# A Helical Minibinder Against RNA Polymerase Subunit Sigma-24

Target, RNA polymerase subunit sigma-24 from the Parcubacteria group (possibly a single domain): MDTTDEDIVQRVQSGDTEAFALLIELYEKKITRYANKFLYNYQDREDAVQDVFIKAYQNIQSFRSGERFSPWIYRIAHNTFLNVVRKQSREKVSFFDTDQLFGANIPDEHEKELREQHWDREVLDQCLEKLDVKYREVLVLFYFEEKDYNEISEIMRIPKATVGVRLRRGRERIKKIYDETNKNI

Starting design, a 66-residue minibinder: MKKDDDFSKKKIKKLMRELRKFFKKFKKRYKKPIKNGDPDDEDVRKLRIKLRFMFLKLYEELQKAL

Computed backbone of the complex, before any changes:
């Protein structure tokens, strides 16, 4: 698979449009998983997933040689899912973020804990839903979609240092939500 | 100005909504829970991928008519 995504895209761009079905096969489960984590409890998640593929197909000619396809389609997914969140809540995404003010090298004592802790899947999804969107999106992209800092920076259009800060603060925040949820159960 | 095109655009938009409803009903009928990495039946999965692509192609053609 490591040599095929961008090759398939080039085939589609060159007129072999039937090859796009191969991209759907490669990404359907990934984009659906992303939707299930980011849009937990939202209606019409399947419509959002289908919109991602429609937009990717319609805009496939804008994909440039030398780019990686995974971050490209995830950016479409991110923007699509964020619009769903905005429509169903009054929560706003800030383009100016004070997290950048603390973009120094920050140790991450919770990263290993989050990867290794066996949280109940439904409890984790509920905790993610309660998390501020700016932290939810980086945690989902990093831990569930396995995007690195550069990819997340490209997907969300935020600096890499901000990705790091949001990941650290997101881990602290979701751990707090999890502890509060478990105390009351 | 594109006066008659506005009427055709309304019909096309209605058809696009009907296609979304059809695909959603299809997905509901053949949806299986995905837990612990359980795969769909291979034939159902391949059919779902093909139908999603066919819906996408038809949807794009209708949008081009707008």
């Amino acid at each position: 698979m490591d040599t095929t995504d961008e090759d398939i895209v080039q085939r589609v761009q060159s007129g072999d449009t039937e090859a796009f079905a191969l991209l759907i096969e490669l990404y359907e489960k990934k984009i659906t998983r992303y939707a299930n984590k980011f849009l937990y409890n939202y209606q019409d998640r399947e419509d959002a997933v289908q919109d991602v593929f429609i937009k990717a197909y319609q805009n496939i000619q804008s994909f440039r040689s030398g780019e990686r396809f995974s971050p490209w389609i995830y950016r479409i997914a991110h923007n699509t899912f964020l619009n769903v969140v905005r429509k169903q809540s009054r929560e706003k995404v800030s383009f100016f973020d004070t997290d950048q003010l603390f973009g120094a090298n920050i140790p991450d004592e919770h990263e290993k804990e989050l990867r290794e802790q066996h949280w109940d899947r439904e409890v984790l999804d509920q905790c993610l839903e309660k998390l501020d969107v700016k932290y939810r999106e980086v945690l989902v992209l990093f831990y569930f979609e396995e995007k690195d800092y550069n990819e997340i920076s490209e997907i969300m259009r935020i600096p890499k240092a901000t990705v790091g800060v949001r990941l650290r603060r997101g881990r602290e925040r979701i751990k707090k939500i999890y502890d509060e949820t478990n105390k009351n159960i | 100005m594109k006066k008659d095109d506005d009427f055709s655009k309304k019909k096309i938009k209605k058809l696009m909504r009907e296609l979304r409803k059809f695909f959603k009903k299809f997905k509901k009928r053949y949806k299986k829970p995905i837990k612990n990495g359980d795969p769909d039946d291979e034939d159902v999965r391949k059919l779902r991928i093909k139908l999603r692509f066919m819906f996408l192609k038809l949807y794009e053609e209708l949008q081009k008519a707008l």

The site was a helical surface where target F20, A21, I24, F53, I54 and Y57 formed a hydrophobic patch, bordered by the acidic E18, E25, E28, E46, D47 and D51. The binder's second helix covered the patch, while its first helix offered basic side chains to the acidic border. All structures and binding effects described here, however plausible, were computed rather than measured.

## 1. I49V

Binder I49, in the second helix, rested against target I24, E25 and E28. When I49V was modeled, it appeared to leave binding unaffected, and the starting design remained the running best. Valine kept target I24 and E25 but lost E28, suggesting that isoleucine's extra carbon contributed little.

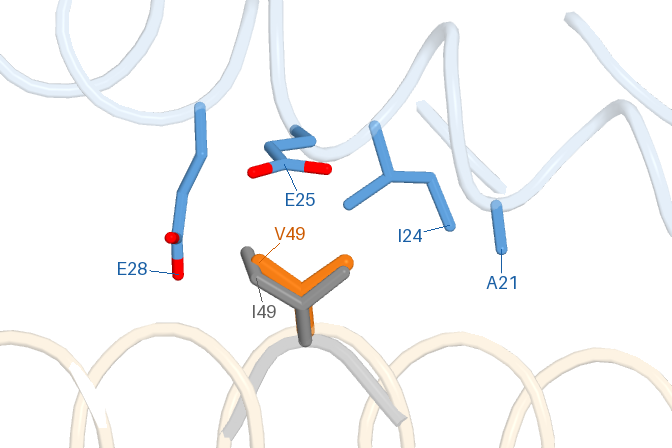
Binder I49V beside target A21, I24, E25 and E28, with the old side chain gray, the new one orange and target residues blue. Throughout, dashed lines are the polar contacts of just the one model drawn; the discussion ignores those that don't recur across predictions.

## 2. Q63R

Near the end of the second helix, binder Q63 hydrogen-bonded to target Q58. The prediction for Q63R was improved binding, and the swap was carried forward. Arginine lay against target Q58, which binder E60 now also touched. Added positive charge may have suited the acidic target, but the contacts alone did not explain the gain.

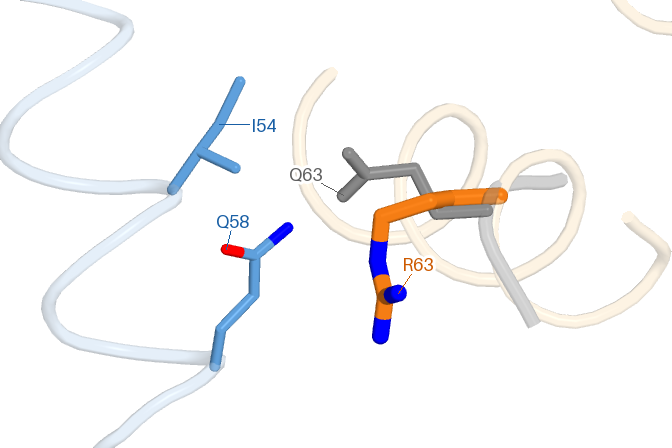
Binder Q63R with target I54 and Q58.

## 3. R20K

Binder R20, in the first helix, formed a salt bridge with target D51. The R20K variant, as computed, bound about as well as the running best and was set aside. Lysine preserved the bridge, so either positive side chain seemed adequate.

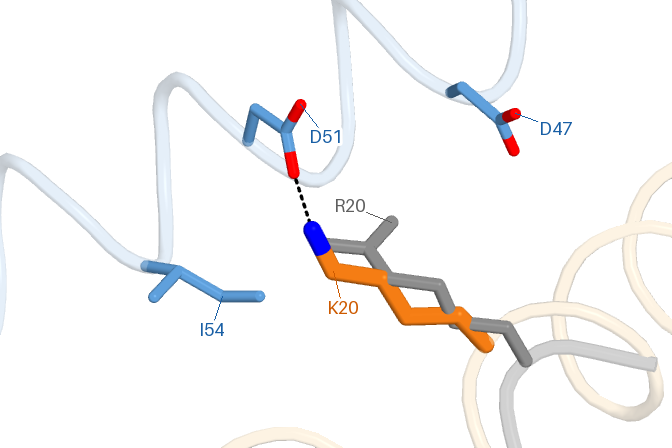
Binder R20K with target D47, D51 and I54.

## 4. F53L

Binder F53, in the second helix, covered target E18, F20, A21 and I24. With F53L present, the binder's hold was expected to stay much the same, and the running best stood. Leucine gave up target I24, while binder I49 reached target A21 and binder K57 hydrogen-bonded to target T17. These adjustments may have offset the missing ring.

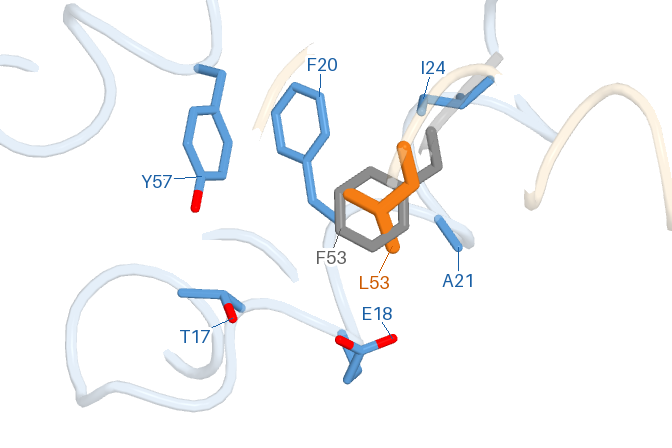
Binder F53L among target T17, E18, F20, A21, I24 and Y57.

## 5. R20Q/R45H/E60M

Binder R20 formed a salt bridge with target D51. On the second helix, binder R45 paired with target E25, and binder E60 touched target Y57 and Q58. Against the running best, the predicted binding of R20Q/R45H/E60M was judged worse, and the variant was dropped. It could not be placed reliably on the target, so its contacts were unknown. Removing positive charge was a plausible cause, though no single swap could be blamed.

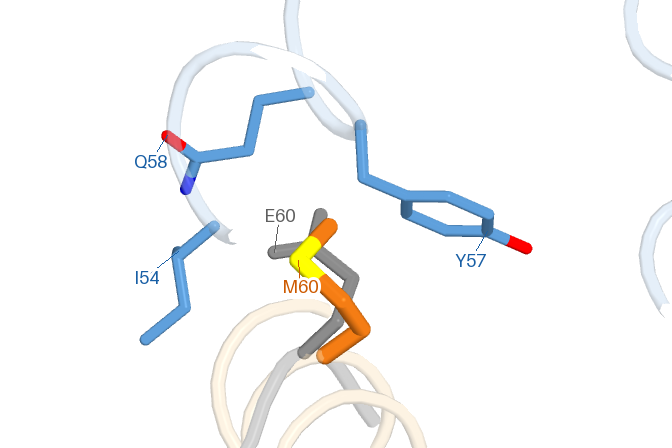
Binder E60M with target I54, Y57 and Q58.

## 6. R45E/L56V/E60V

Binder R45 paired with target E25, binder L56 sat among target F20, F53, I54 and Y57, and binder E60 met target Y57 and Q58. Modeled together, R45E/L56V/E60V appeared to enhance binding, and the variant became the running best.

Binder V56 kept its neighbors except target F20, and binder V60 lay on target Y57 and Q58 without the earlier hydrogen bond to Q58. Binder E45 lost the salt bridge and approached the like charge of target E28. A better nonpolar fit may have outweighed that repulsion, but the swaps were not tested separately.

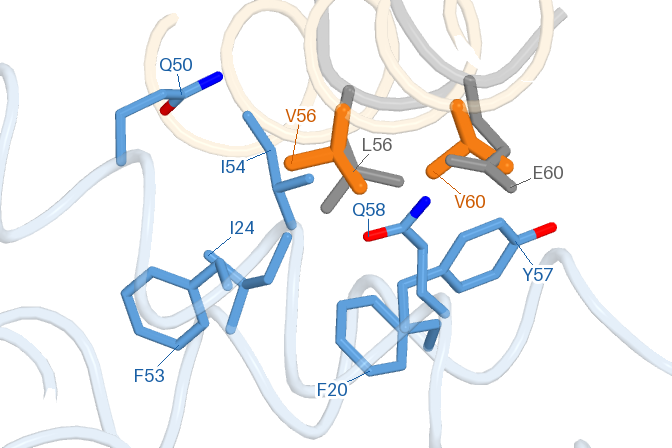
Binder L56V/E60V with target F20, I24, Q50, F53, I54, Y57 and Q58.

## 7. F55M

Binder F55, in the second helix, only grazed target Q50. For F55M the model indicated impaired binding, so phenylalanine stayed. Methionine made the same marginal contact, but binder F23 lost its packing against target Q50. The ring at position 55 may therefore have helped position other binder side chains.

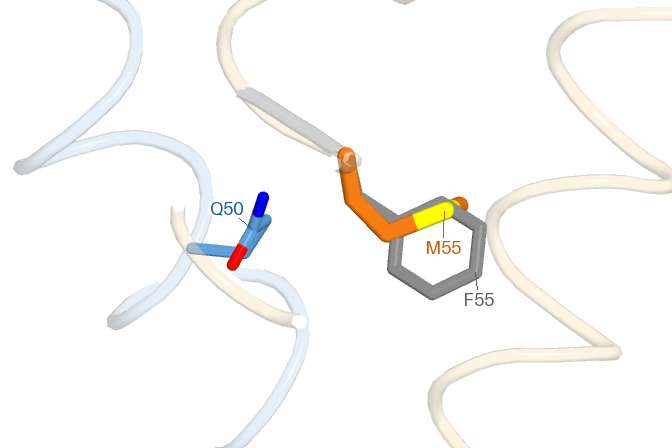
Binder F55M near target Q50.

## 8. F23L

Binder F23 leaned on target Q50 from the first helix. The F23L variant bound worse in the prediction and was discarded. Leucine scarcely reached target Q50, suggesting that the longer, flatter aromatic side chain filled this space better.

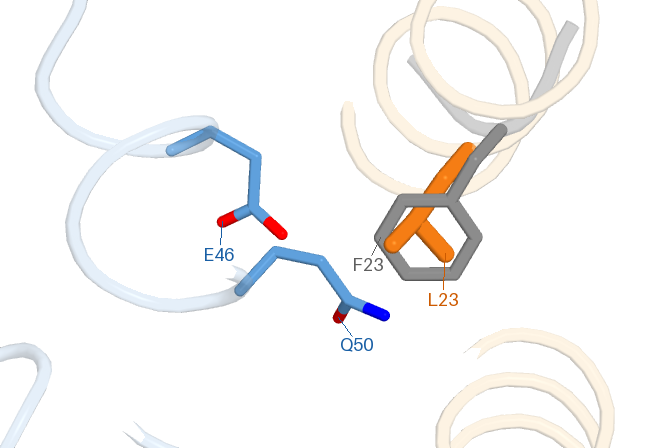
Binder F23L with target E46 and Q50.

## 9. K27L/R48E/Y59H

Binder K27, in the first helix, formed a salt bridge with target E46. In the second, binder R48 paired with target E28 and binder Y59 rested on target I54. With K27L/R48E/Y59H present, the hold was predicted to loosen, and none of the swaps was kept. No dependable bound arrangement emerged. Making the binder more negative beside an acidic surface probably hurt, although the individual effects remained unresolved.

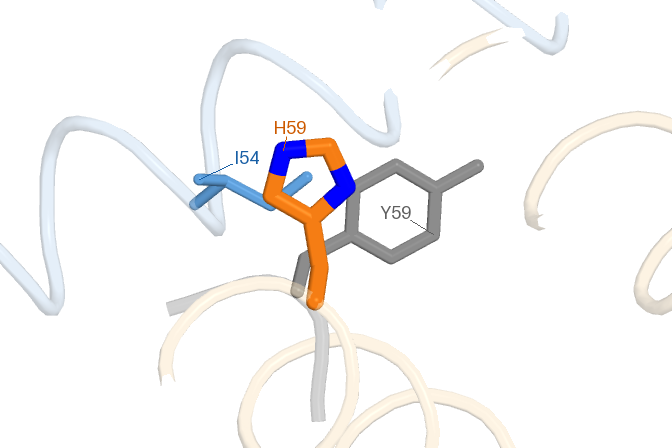
Binder Y59H beside target I54.

## 10. R52Y

Binder R52, in the second helix, lay against target I24, E28 and F53, formed salt bridges with target E28 and E46, and hydrogen-bonded to target Q50. Compared with the running best, R52Y was judged better in computed binding and was adopted. Tyrosine retained the packing without those polar bonds, while binder R20 gained a hydrogen bond to target Q50. A ring may have suited this partly hydrophobic spot because it avoided the cost of stripping water from a charge.

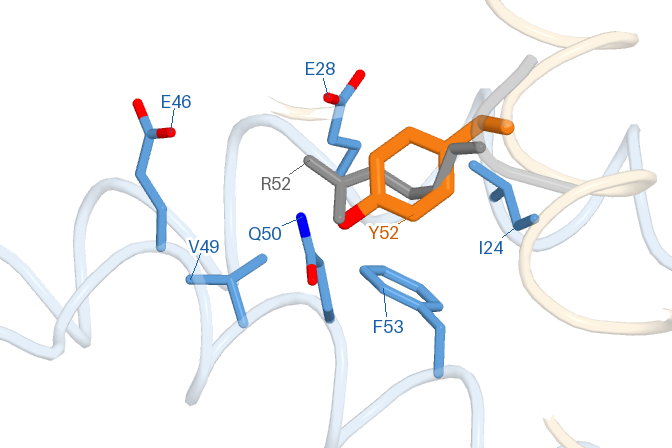
Binder R52Y among target I24, E28, E46, V49, Q50 and F53.

## 11. V56F

Binder V56 nestled against target F53, I54 and Y57. Once modeled, V56F appeared to impair binding severely, and valine was retained. Phenylalanine reached target I24 and Q50 but left Y57, and binder Y52 lost contact with target F53. The bulky ring probably crowded a space that had accommodated leucine or valine.

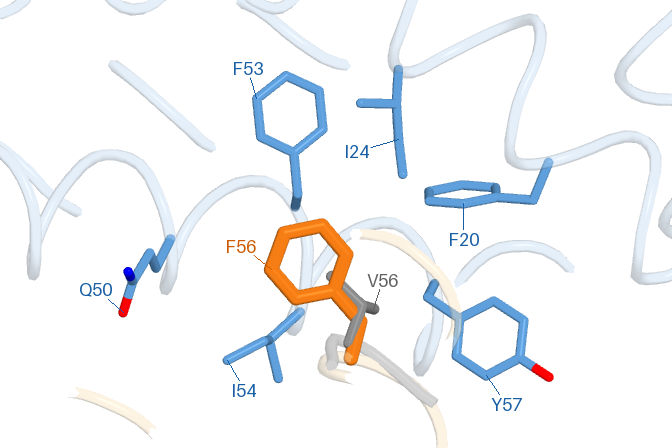
Binder V56F among target F20, I24, Q50, F53, I54 and Y57.

## 12. R48Y

Binder R48 formed a salt bridge with target E28. The computed result for R48Y was improved binding, making this variant the running best. Tyrosine both hydrogen-bonded to target E28 and lay against it. That combination may have been worth more than an ion pair competing with water.

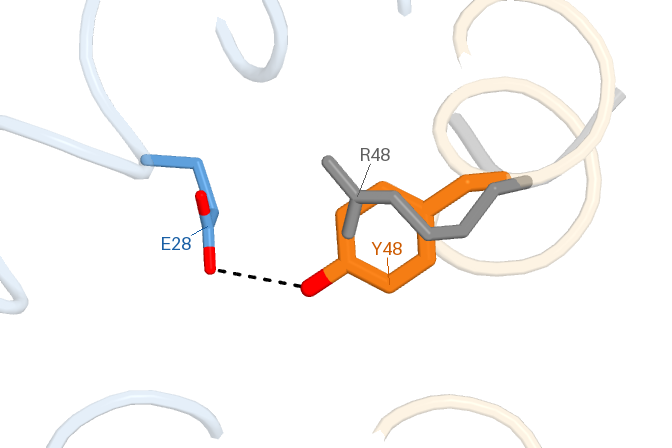
Binder R48Y beside target E28.

## 13. E45Y

Binder E45 now made only glancing contact with target K29. The E45Y variant was predicted to bind about equally well and was not taken up. Tyrosine settled against target K29, but the added contact seemed too peripheral to matter.

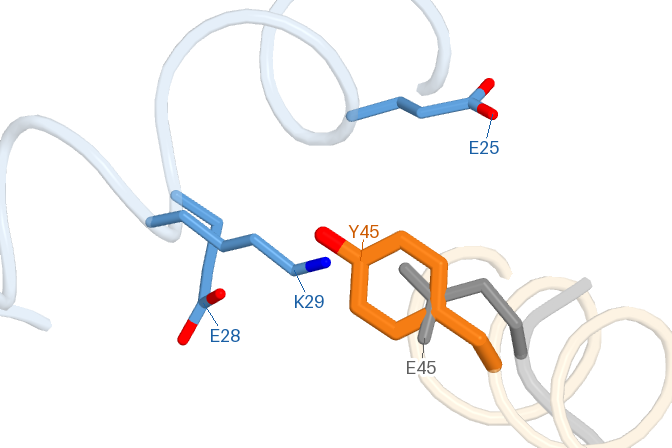
Binder E45Y with target E25, E28 and K29.

## 14. Y52F/V60I/R63L

Binder Y52 touched target I24, E28 and F53, binder V60 met target Y57 and Q58, and binder R63 just brushed target Q58. With Y52F/V60I/R63L in place, the modeled hold stayed about the same, leaving the running best unchanged. Binder F52 added target Q50, binder I60 added target I54, and binder L63 remained at the margin. Unless opposing effects canceled, the hydroxyl at position 52 and the charge at 63 were dispensable here.

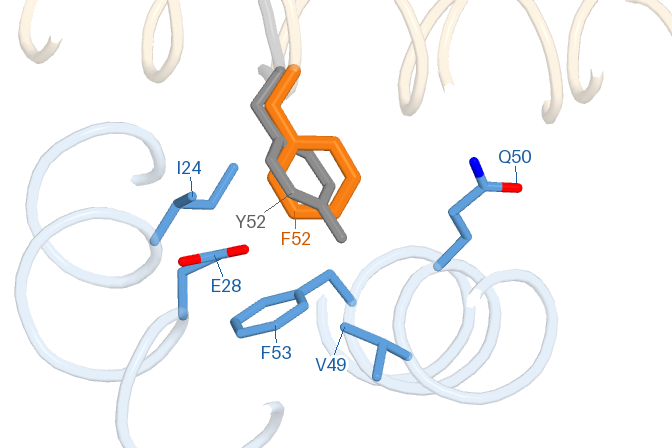
Binder Y52F with target I24, E28, V49, Q50 and F53.

## 15. K57L

Binder K57, in the second helix, paired with target E18 and lay along target Y57. Set against the running best, K57L was judged equivalent in predicted binding, and lysine stayed. Leucine kept the contact with target Y57, so the lost salt bridge apparently offered little net benefit.

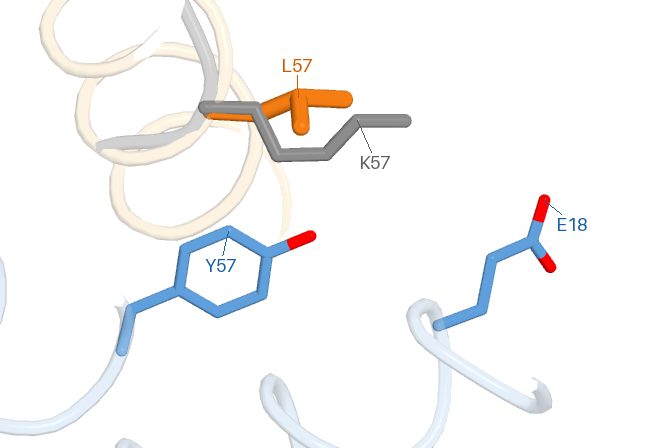
Binder K57L with target E18 and Y57.

## 16. R20K/K24R/F53L

In the first helix, binder R20 engaged target D47, Q50 and D51, while binder K24 touched target E46 and formed a salt bridge with D47. Binder F53 spanned target T17, E18, F20, A21, I24 and Y57. In the model, R20K/K24R/F53L appeared to enhance binding, and all three swaps were carried forward.

Binder K20 and R24 preserved the salt bridges, and R24 extended to target Y42 and Q43. Binder K28 also reached target Y42, while binder L53 gave up target T17 and Y57. R20K and F53L had each been neutral on an earlier design, which pointed toward arginine's longer reach at position 24, but K24R was never isolated and the swaps may have cooperated.

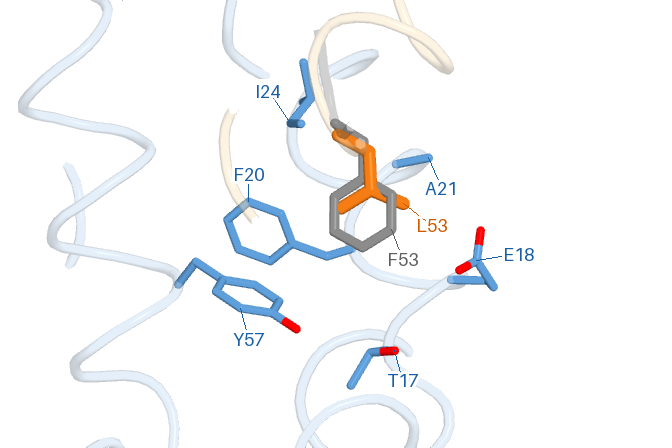
Binder F53L with target T17, E18, F20, A21, I24 and Y57.

## 17. R24E

Binder R24 lay across target Y42, Q43 and E46 and paired with target D47. The prediction for R24E was greatly impaired binding, and arginine was kept. Glutamate retained only the contact with target E46. Reversing the charge probably turned attraction into repulsion beside target E46 and D47, compounding the lost packing.

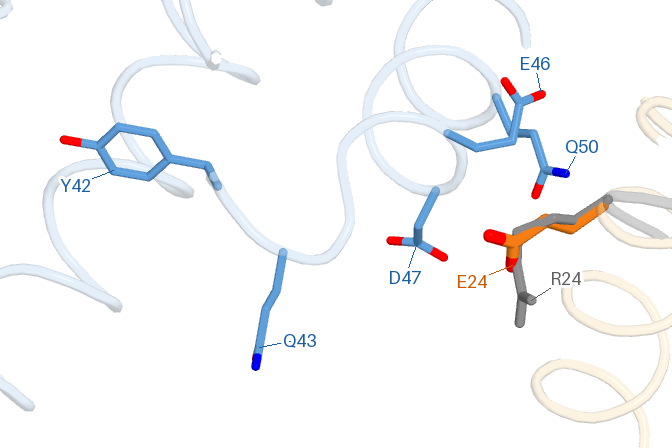
Binder R24E with target Y42, Q43, E46, D47 and Q50.

## What the target wants from a binder

Variant 16 was the best design overall, with far better predicted binding than the start and a confidently modeled interface. It carried R20K/K24R/R45E/R48Y/R52Y/F53L/L56V/E60V/Q63R.

Final design: MKKDDDFSKKKIKKLMRELKKFFRKFKKRYKKPIKNGDPDDEDVEKLYIKLYLMFVKLYVELRKAL

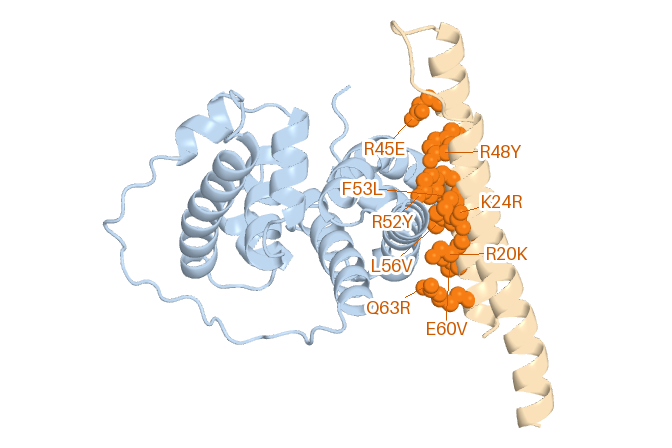
The whole final complex, with the target pale blue, the binder pale orange and side chains that differ from the start as orange spheres.

On the binder's first helix, the predictions favored positive side chains at 20, 24 and 27, facing target D51, D47 and E46, with the clearest evidence at 24. They also preferred phenylalanine at binder 23 and, on the second helix, at 55, despite modest direct contacts.

Elsewhere on the second helix, they favored packing over salt bridges. Tyrosine outperformed arginine at binder 48, against target E28, and at binder 52, against target I24, E28 and F53. Aliphatic residues at binder 49, 56 and 60, with leucine or phenylalanine at 53, covered the hydrophobic patch. Binder 45 and 57 tolerated quite different side chains.

The predictions argued most strongly against a negative charge at binder 24 and a bulky ring at binder 56. More tentatively, they disfavored removing several of the binder's positive charges at once.